# Mutating a nanobody against the peptidase ImmA

A single glutamate stands out among the leucines, arginines and serines of a mostly helical surface on ImmA, a zinc-dependent M78 family peptidase from Propionibacteriales. That surface was the site for a 112-residue nanobody. All structures and outcomes described here are predictions, with no laboratory measurement of affinity behind them.

Target sequence, possibly one domain of the protein: MAVAHPWRALRSLPGVRVEWSKDDALLQGADAWWYPDQDVILMDARAKQVVKRCALAHELAHRERRDVPCSGRAERRQELAADRWAARWLIGIEPLAEVLRWTSCEVEAATELWVTLHLLRVRLQHLDPAERRYLSRRLSTVP

Starting nanobody: EVQLVESGGGLVQAGGSLRLSCVASGITVDGDFLAWYRQPPGNERDWVATILGRFKSFADSVKGRFTVSRDNAKNTLYLQMNSLEPEDTATYYCWDELVQIWGQGTLVTVSS

Predicted starting complex, target first:
């Protein structure tokens, strides 16, 4: 699978529903919310397509991780974990290496990878050791 | 043995400029995954900039004022800091993401 497809993944999950909203009171400043009791993902209908794609991946990460509602430090840990999961899913190491070989601009890289700048930064900040070595080799000027 | 040594810190007036250097030994900076962090007095280390190959990324607070570069012949990473503000006062650290090591840091003090 060369490119992650959150919308295709959603279709293989028959219990999950997406509800679209423009209501700021329901959205509470977020792009999306996963409601575990109903297995519903509430999405901001006004968001740009790339934001919708990343928000869906983030909420599916919560679902895959079986996260439970919480607050404070536990909530912050869950949000970071969901971001890391979504970033790894949406941004494979080979597509990342290819883009970084020719662009010096993070906005251009995020656009080419079809992710938000936030998720690109999360990916780069949470590479595992093998991925770090791989990128170093691919981006070295010495063959 | 891998080592990173920062230099170039000092006292500068607001609006001024400094260039920090990070000299690497035991590794090559070409293709390396390098970053600058800073630790304001009494605070945690904050990410400042990353360089990976030709790719560069900056924290929003320094974007447009700071640039990062490397000199492969001198095995050195640079941080050019322009339009310095008192909020930029911190100890600046070079970080190698690949081998997970820090330099010892260089202090930058920006006075009003």
């Amino acid at each position: 699978m060369a490119v992650a497809h959150p919308w295709r993944a959603l279709r293989s999950l028959p219990g999950v529903r997406v509800e679209w909203s423009k209501d700021d009171a329901l959205l509470q400043g977020a792009d999306a919310w996963w409601y575990p009791d109903q297995d519903v993902i509430l999405m901001d209908a006004r968001a740009k397509q790339v934001v919708k794609r990343c928000a869906l991946a983030h909420e599916l990460a919560h679902r895959e991780r079986r996260d439970v509602p919480c607050s404070g430090r536990a909530e912050r840990r869950q949000e970071l974990a969901a971001d890391r999961w979504a970033a790894r899913w949406l941004i494979g190491i080979e597509p990342l290496a290819e883009v970084l070989r020719w662009t010096s601009c993070e906005v251009e890289a995020a656009t080419e990878l079809w992710v938000t700048l936030h998720l690109l930064r999360v990916r780069l900040q949470h590479l595992d050791p093998a991925e770090r070595r791989y990128l170093s080799r691919r981006l070295s000027t010495v063959p | 043995e891998v080592q990173l040594v920062e230099s170039g810190g000092g006292l500068v007036q607001a609006g001024g400029s400094l260039r920090l250097s990070c000299v690497a030994s035991g590794i090559t900076v070409d293709g390396d995954f390098l970053a600058w962090y800073r630790q304001p007095p009494g605070n945690e280390r904050d990410w400042v900039a990353t360089i990976l190959g030709r790719f560069k990324s900056f924290a929003d607070s320094v974007k447009g004022r700071f640039t990062v570069s490397r000199d492969n012949a001198k095995n050195t990473l640079y941080l050019q800091m322009n339009s310095l503000e008192p909020e930029d006062t911190a100890t600046y650290y070079c970080w190698d993401e690949l081998v997970q090591i820090w330099g010892q840091g260089t202090l930058v003090t920006v006075s009003s």

Residues are numbered sequentially along each chain, not by an antibody scheme. Each step mutated the best design so far, called the reference, and was compared with it.

## Step 1: L52I/S57T

In the nanobody's CDR2, L52 rested against target L139, and S57 hydrogen-bonded to target E106. With both mutated, the modelled interface improved, and the variant became the reference.

I52 still met L139, while T57 kept the hydrogen bond and also packed against E106. Nanobody F55 gained contact with target S104, and nanobody D30 lost its bond to target S140. Threonine's extra methyl group may have tightened the fit, but neither mutation was tested alone.

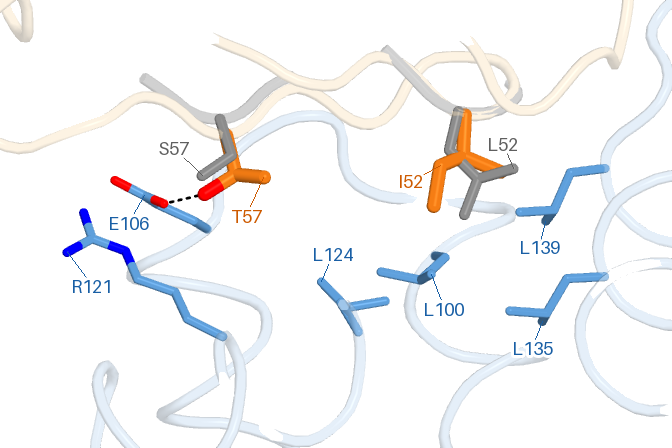
L52I/S57T near target E106 and L139, with old side chains in gray, new ones in orange and target residues in blue. Dashes in these pictures mark polar contacts in a single prediction; the text goes by what most predictions agree on, which may be fewer bonds.

## Step 2: I52F

Nanobody I52, lying against target L139, was changed to phenylalanine. The modelled interface deteriorated sharply, and the mutation was discarded.

No reliable binding mode emerged. Since both leucine and isoleucine had been accommodated, the larger, rigid ring probably did not fit.

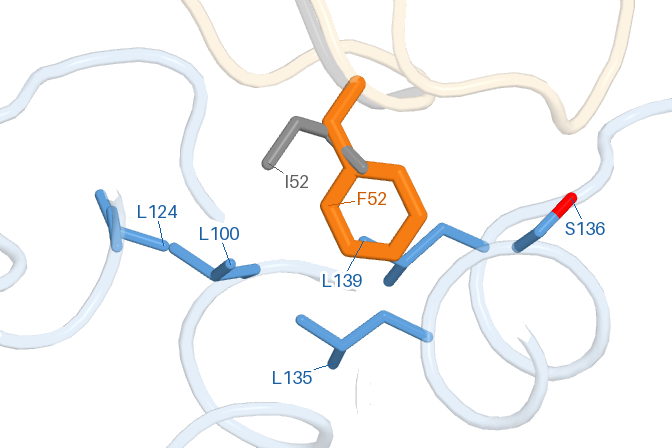
I52F laid onto the earlier design's pose, with target L124, L135 and L139.

## Step 3: G53R

G53 in CDR2 only grazed target L139. Replacing it with arginine improved the modelled interface, and R53 was carried forward.

The arginine hydrogen-bonded to the backbone of L139. Nanobody F33 gained contact with target L124, and framework W47 with target R121 and Q125. In exchange, the nanobody lost F33's contact and E97's salt bridge with target R132, along with K56's backbone bond to target S104. A long hydrogen-bond donor plausibly suits this spot, because carbonyls at the end of a helix often lack partners.

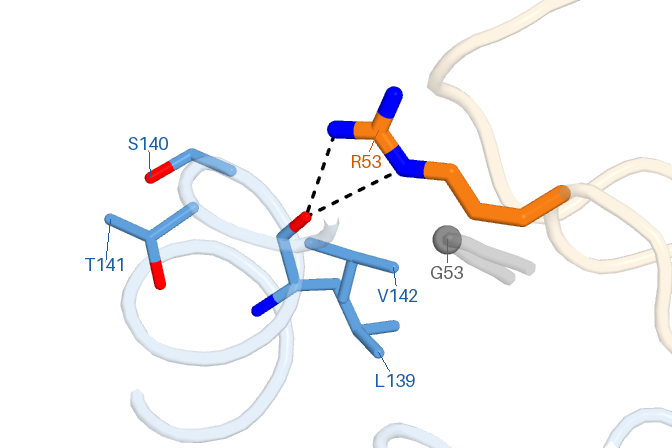
G53R beside target L139, S140, T141 and V142.

## Step 4: T57Y/F58Y

Nanobody T57 packed against target E106 and hydrogen-bonded to both it and target R121, while the backbone of neighbouring F58 also bonded to R121. Tyrosines at both positions caused a severe deterioration of the modelled interface, so the reference stood.

The variant could not be placed on the target with confidence. A ring at position 57 may have crowded E106 and R121, although F58Y could also have been responsible.

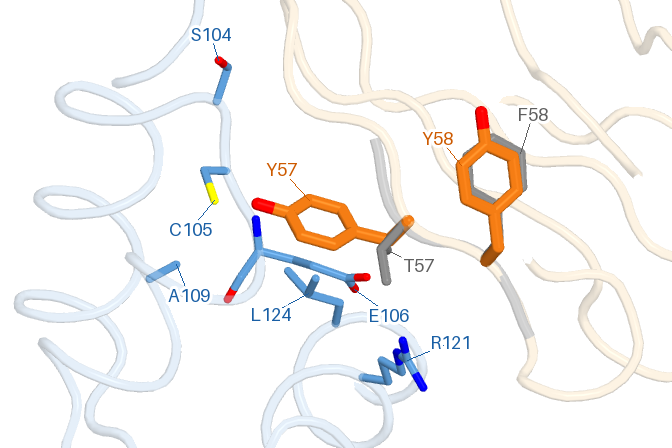
T57Y/F58Y superposed on the earlier design's pose, with target E106, R121 and L124.

## Step 5: F33Y

F33 in CDR1 packed against target L124 and L127. When it became tyrosine, the modelled interface deteriorated, and phenylalanine was retained.

Y33 kept that packing and added a hydrogen bond to the backbone of L124, while nanobody E97 regained its salt bridge to target R132. These contacts do not explain the decline. One possibility is that burying a hydroxyl among leucines cost more than the new bond returned.

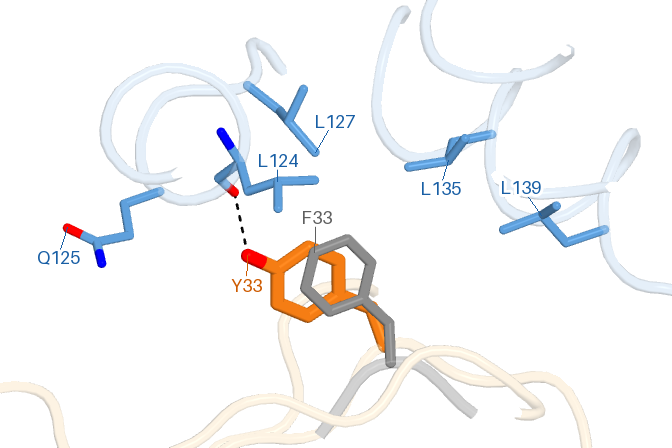
F33Y among target L124, Q125, L127 and L135.

## Step 6: F58Y/Q100D

Nanobody F58 bonded through its backbone to target R121, and Q100 in CDR3 lay against target R132. The double mutation left the modelled interface greatly deteriorated and was dropped.

Y58 scarcely reached R121, and D100 found no lasting partner, despite carrying the opposite charge to R132. Nanobody F33 shifted from target L124 toward R132 and L135. In CDR2, F55 lost its packing on target C105, and T57 its packing on target E106. That loop appears to have loosened. F58Y was shared with step 4, which makes it suspect, but it was never isolated.

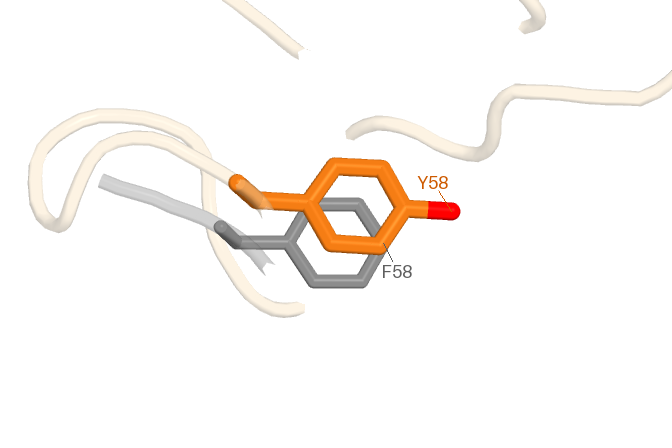
F58Y, with no target residue close enough to be drawn.

## Step 7: Q100K

Nanobody Q100, in contact with target R132, was next replaced by lysine. Deterioration of the modelled interface followed, and the glutamine stayed.

K100 placed a positive charge close to R132, and nanobody L98 lost contact with target S136. New hydrogen bonds from nanobody G31 to S136 and from R53 to target V142 did not compensate. Repulsion is the likely cause, though step 6 gave no sign that simply reversing the charge would help.

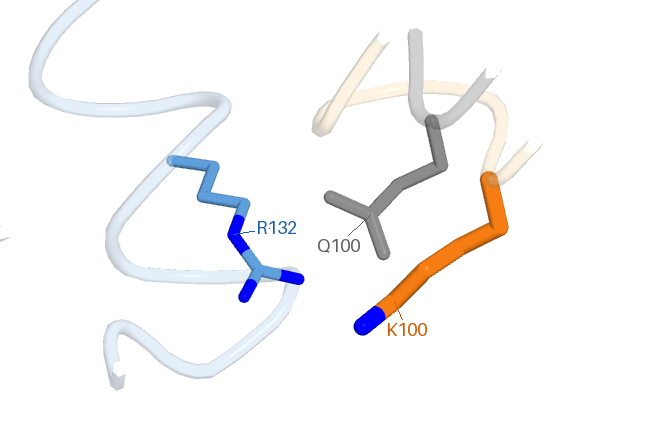
Q100K next to target R132.

## Step 8: F55S

F55 in CDR2 nestled among target L100, S104, C105, E106 and L124. On its mutation to serine, the modelled interface deteriorated drastically, and the variant was set aside.

The prediction no longer settled on a credible complex. A small polar side chain would leave this largely nonpolar pocket empty, which suggests that the phenyl ring served as an anchor.

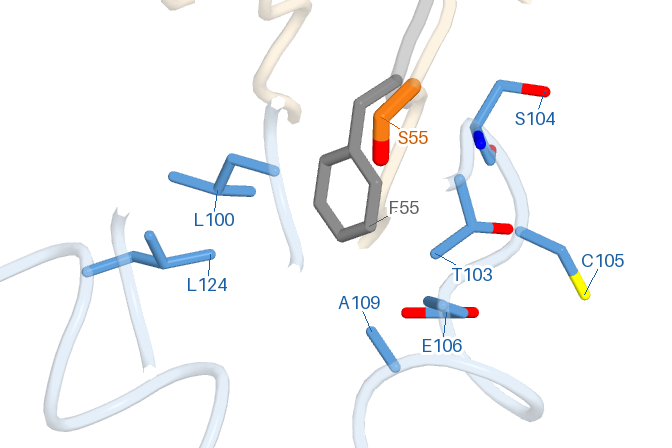
F55S overlaid on the earlier design's pose, with target L100, S104, C105, E106 and L124.

## Step 9: F33Y/R53A

Nanobody F33 touched target L124 and L127, and R53 bonded to the backbone of target L139. Mutating them together produced a large deterioration in the modelled interface, leaving the reference in place.

No dependable pose was found. F33Y alone had been less damaging in step 5, so removing the arginine probably added to the harm. An alanine side chain can neither reach the target backbone nor donate a hydrogen bond.

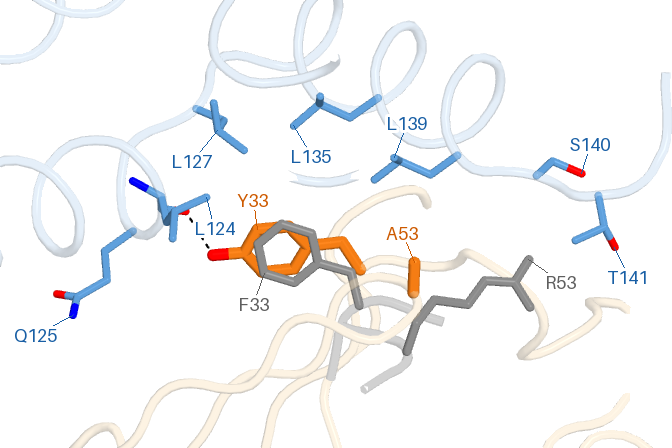
F33Y/R53A with target L124, L127, L139 and S140.

## Step 10: R53K

Nanobody R53, with its bond to the backbone of target L139, was exchanged for lysine. The modelled interface improved, making this variant the reference.

K53 bonded instead to the backbone of target V142 and lay along V142 and P143. Lysine preserved the length and positive charge that glycine and alanine lacked, and its slimmer chain may have fitted the target's terminal loop better than arginine.

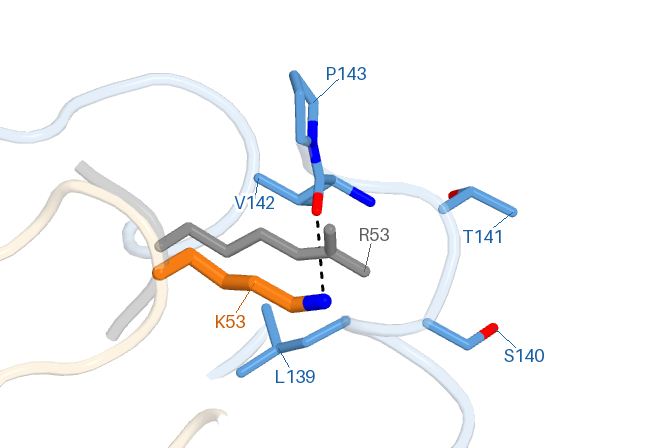
R53K beside target L139, V142 and P143.

## Step 11: V29L/F33Y

In CDR1, V29 had no consistent contact with the target, whereas F33 met target L124 and L127. The modelled interface deteriorated markedly with this pair, and neither mutation was kept.

L29 also made no consistent contact. Y33 bonded to the backbone of L124 and extended its packing to target L135. The salt bridge from nanobody E97 to target R132 returned, while nanobody K53 stopped packing on target V142. The contacts hardly account for so large a decline, though the bigger leucine might have disturbed CDR1 from within.

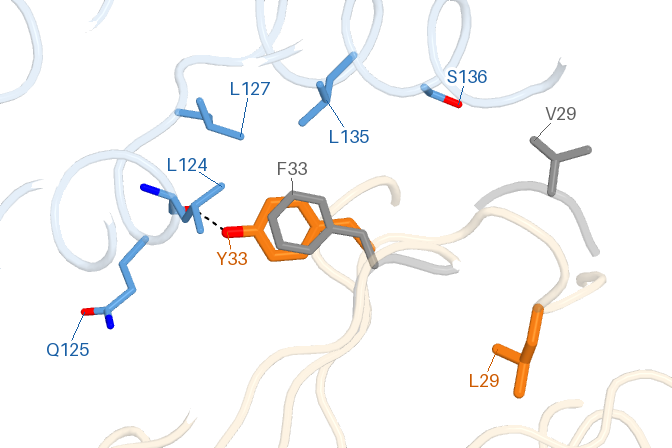
V29L/F33Y near target L124, L127 and L135.

## Step 12: D32G

D32 in CDR1, which made no stable target contact, was reduced to glycine. The modelled interface was essentially unchanged, and the reference kept its aspartate.

G32 did not engage the target either, so this side chain apparently mattered little.

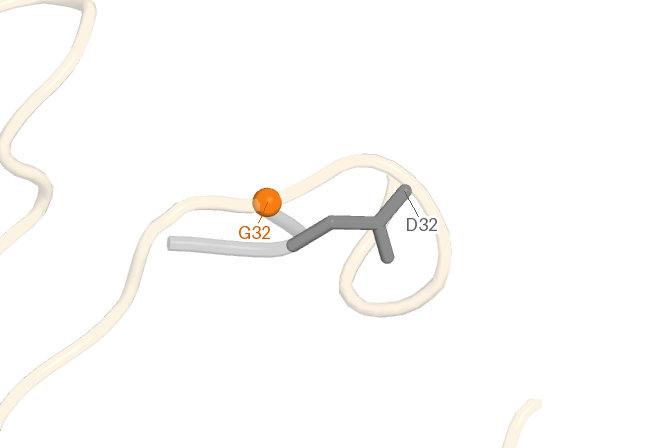
D32G, with no target residue near enough to appear.

## Step 13: F33Y

Nanobody F33, still against target L124 and L127, was mutated alone in the reference containing K53. The modelled interface deteriorated, and the mutation was rejected.

As in step 5, Y33 kept its packing and bonded to the backbone of L124, and nanobody E97 paired with target R132. The hydroxyl thus seemed unfavorable with either residue at position 53. The loss was smaller than in step 11, implying that V29L had contributed there.

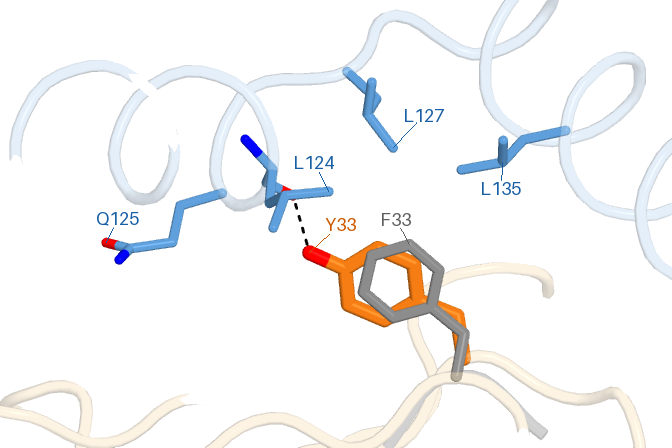
F33Y with target L124, Q125, L127 and L135.

## Step 14: R54T/E97K

R54 in CDR2 brushed target S104 and P143, and E97 in CDR3 packed against target R132. This combination made the modelled interface deteriorate steeply and was not carried forward.

The nanobody had no convincing position on the target. K97 may have been repelled by R132, as K100 seemed to be, but an effect of R54T cannot be excluded.

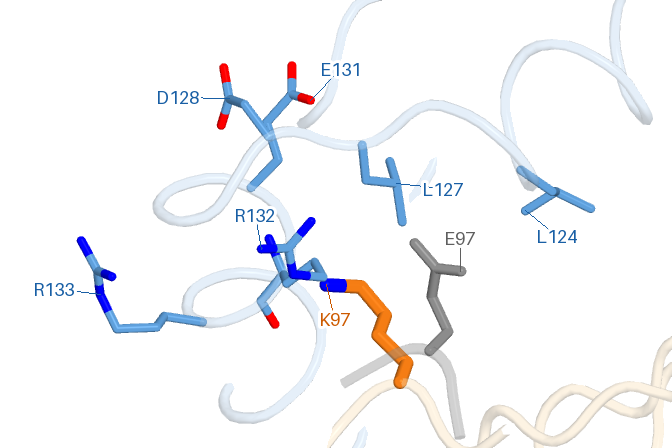
E97K placed on the earlier design's pose, near target E131, R132 and R133.

## Step 15: T57M/E97M

Nanobody T57 both packed against and hydrogen-bonded to target E106 and R121, while nanobody E97 rested on target R132. With methionine at both positions, the modelled interface improved, and the variant became the reference.

M57 gave up the hydrogen bonds but packed against target E106, L117, L120 and R121. M97 only skimmed target L124, L127 and R132. Nanobody F33 moved from L124 and L127 to target L135, S136 and L139. A flexible nonpolar chain at position 57 may reach leucines that serine and threonine cannot, without tyrosine's rigid bulk. The two mutations were not separated, however, so the credit remains shared.

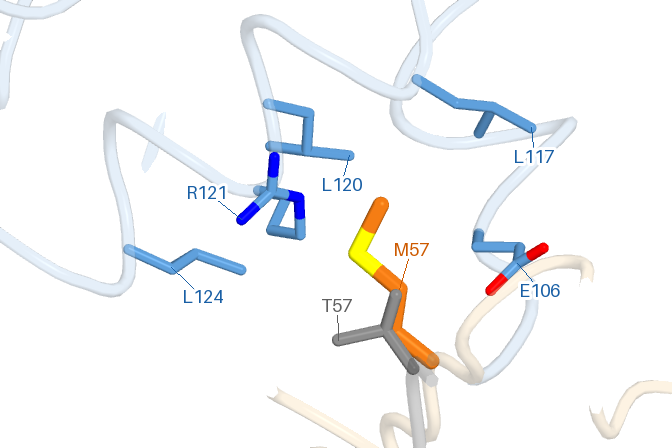
T57M among target E106, L117, L120 and R121.

## The final design

The best design came from step 15 and carried L52I/G53K/S57M/E97M relative to the start. Its modelled interface was greatly improved over the starting one, although it was predicted with only moderate confidence.

Final nanobody: EVQLVESGGGLVQAGGSLRLSCVASGITVDGDFLAWYRQPPGNERDWVATIIKRFKMFADSVKGRFTVSRDNAKNTLYLQMNSLEPEDTATYYCWDMLVQIWGQGTLVTVSS

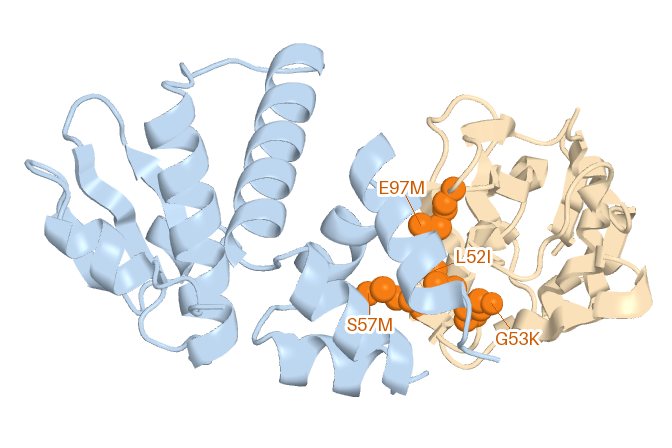
The final complex, with the target in pale blue, the nanobody in pale orange and side chains that differ from the start as orange spheres.

## What the target wants from a binder

The predictions favor an interface built around CDR2. Binder position 55 appears to need a large hydrophobic side chain, here phenylalanine, for the pocket between target L100, C105 and L124. Position 53 favors a long, positive hydrogen-bond donor, with lysine the best tried, to reach the target backbone around L139 and V142. Position 52 suits a branched aliphatic residue, and methionine at 57 plausibly exploits target L117 and L120. Phenylalanine is preferred at 33, against the leucines of the target's helices.

Polar and peripheral contacts frame this core. In the final model, target E106 paired with binder K63 and the backbone of F58, and target S104 with the backbone of binder K56. Binder W47 covered target R121 and Q125, while uncharged L98 and Q100 lay against target R132.

The predictions argue against an aromatic ring at binder position 52, a small residue at 53 or 55, tyrosine at 33 and positive charge near target R132. Tyrosine at 57 or 58 and leucine at 29 also warrant caution, though each was tried only in combination. Added hydrogen bonds and salt bridges did not by themselves ensure a better modelled interface.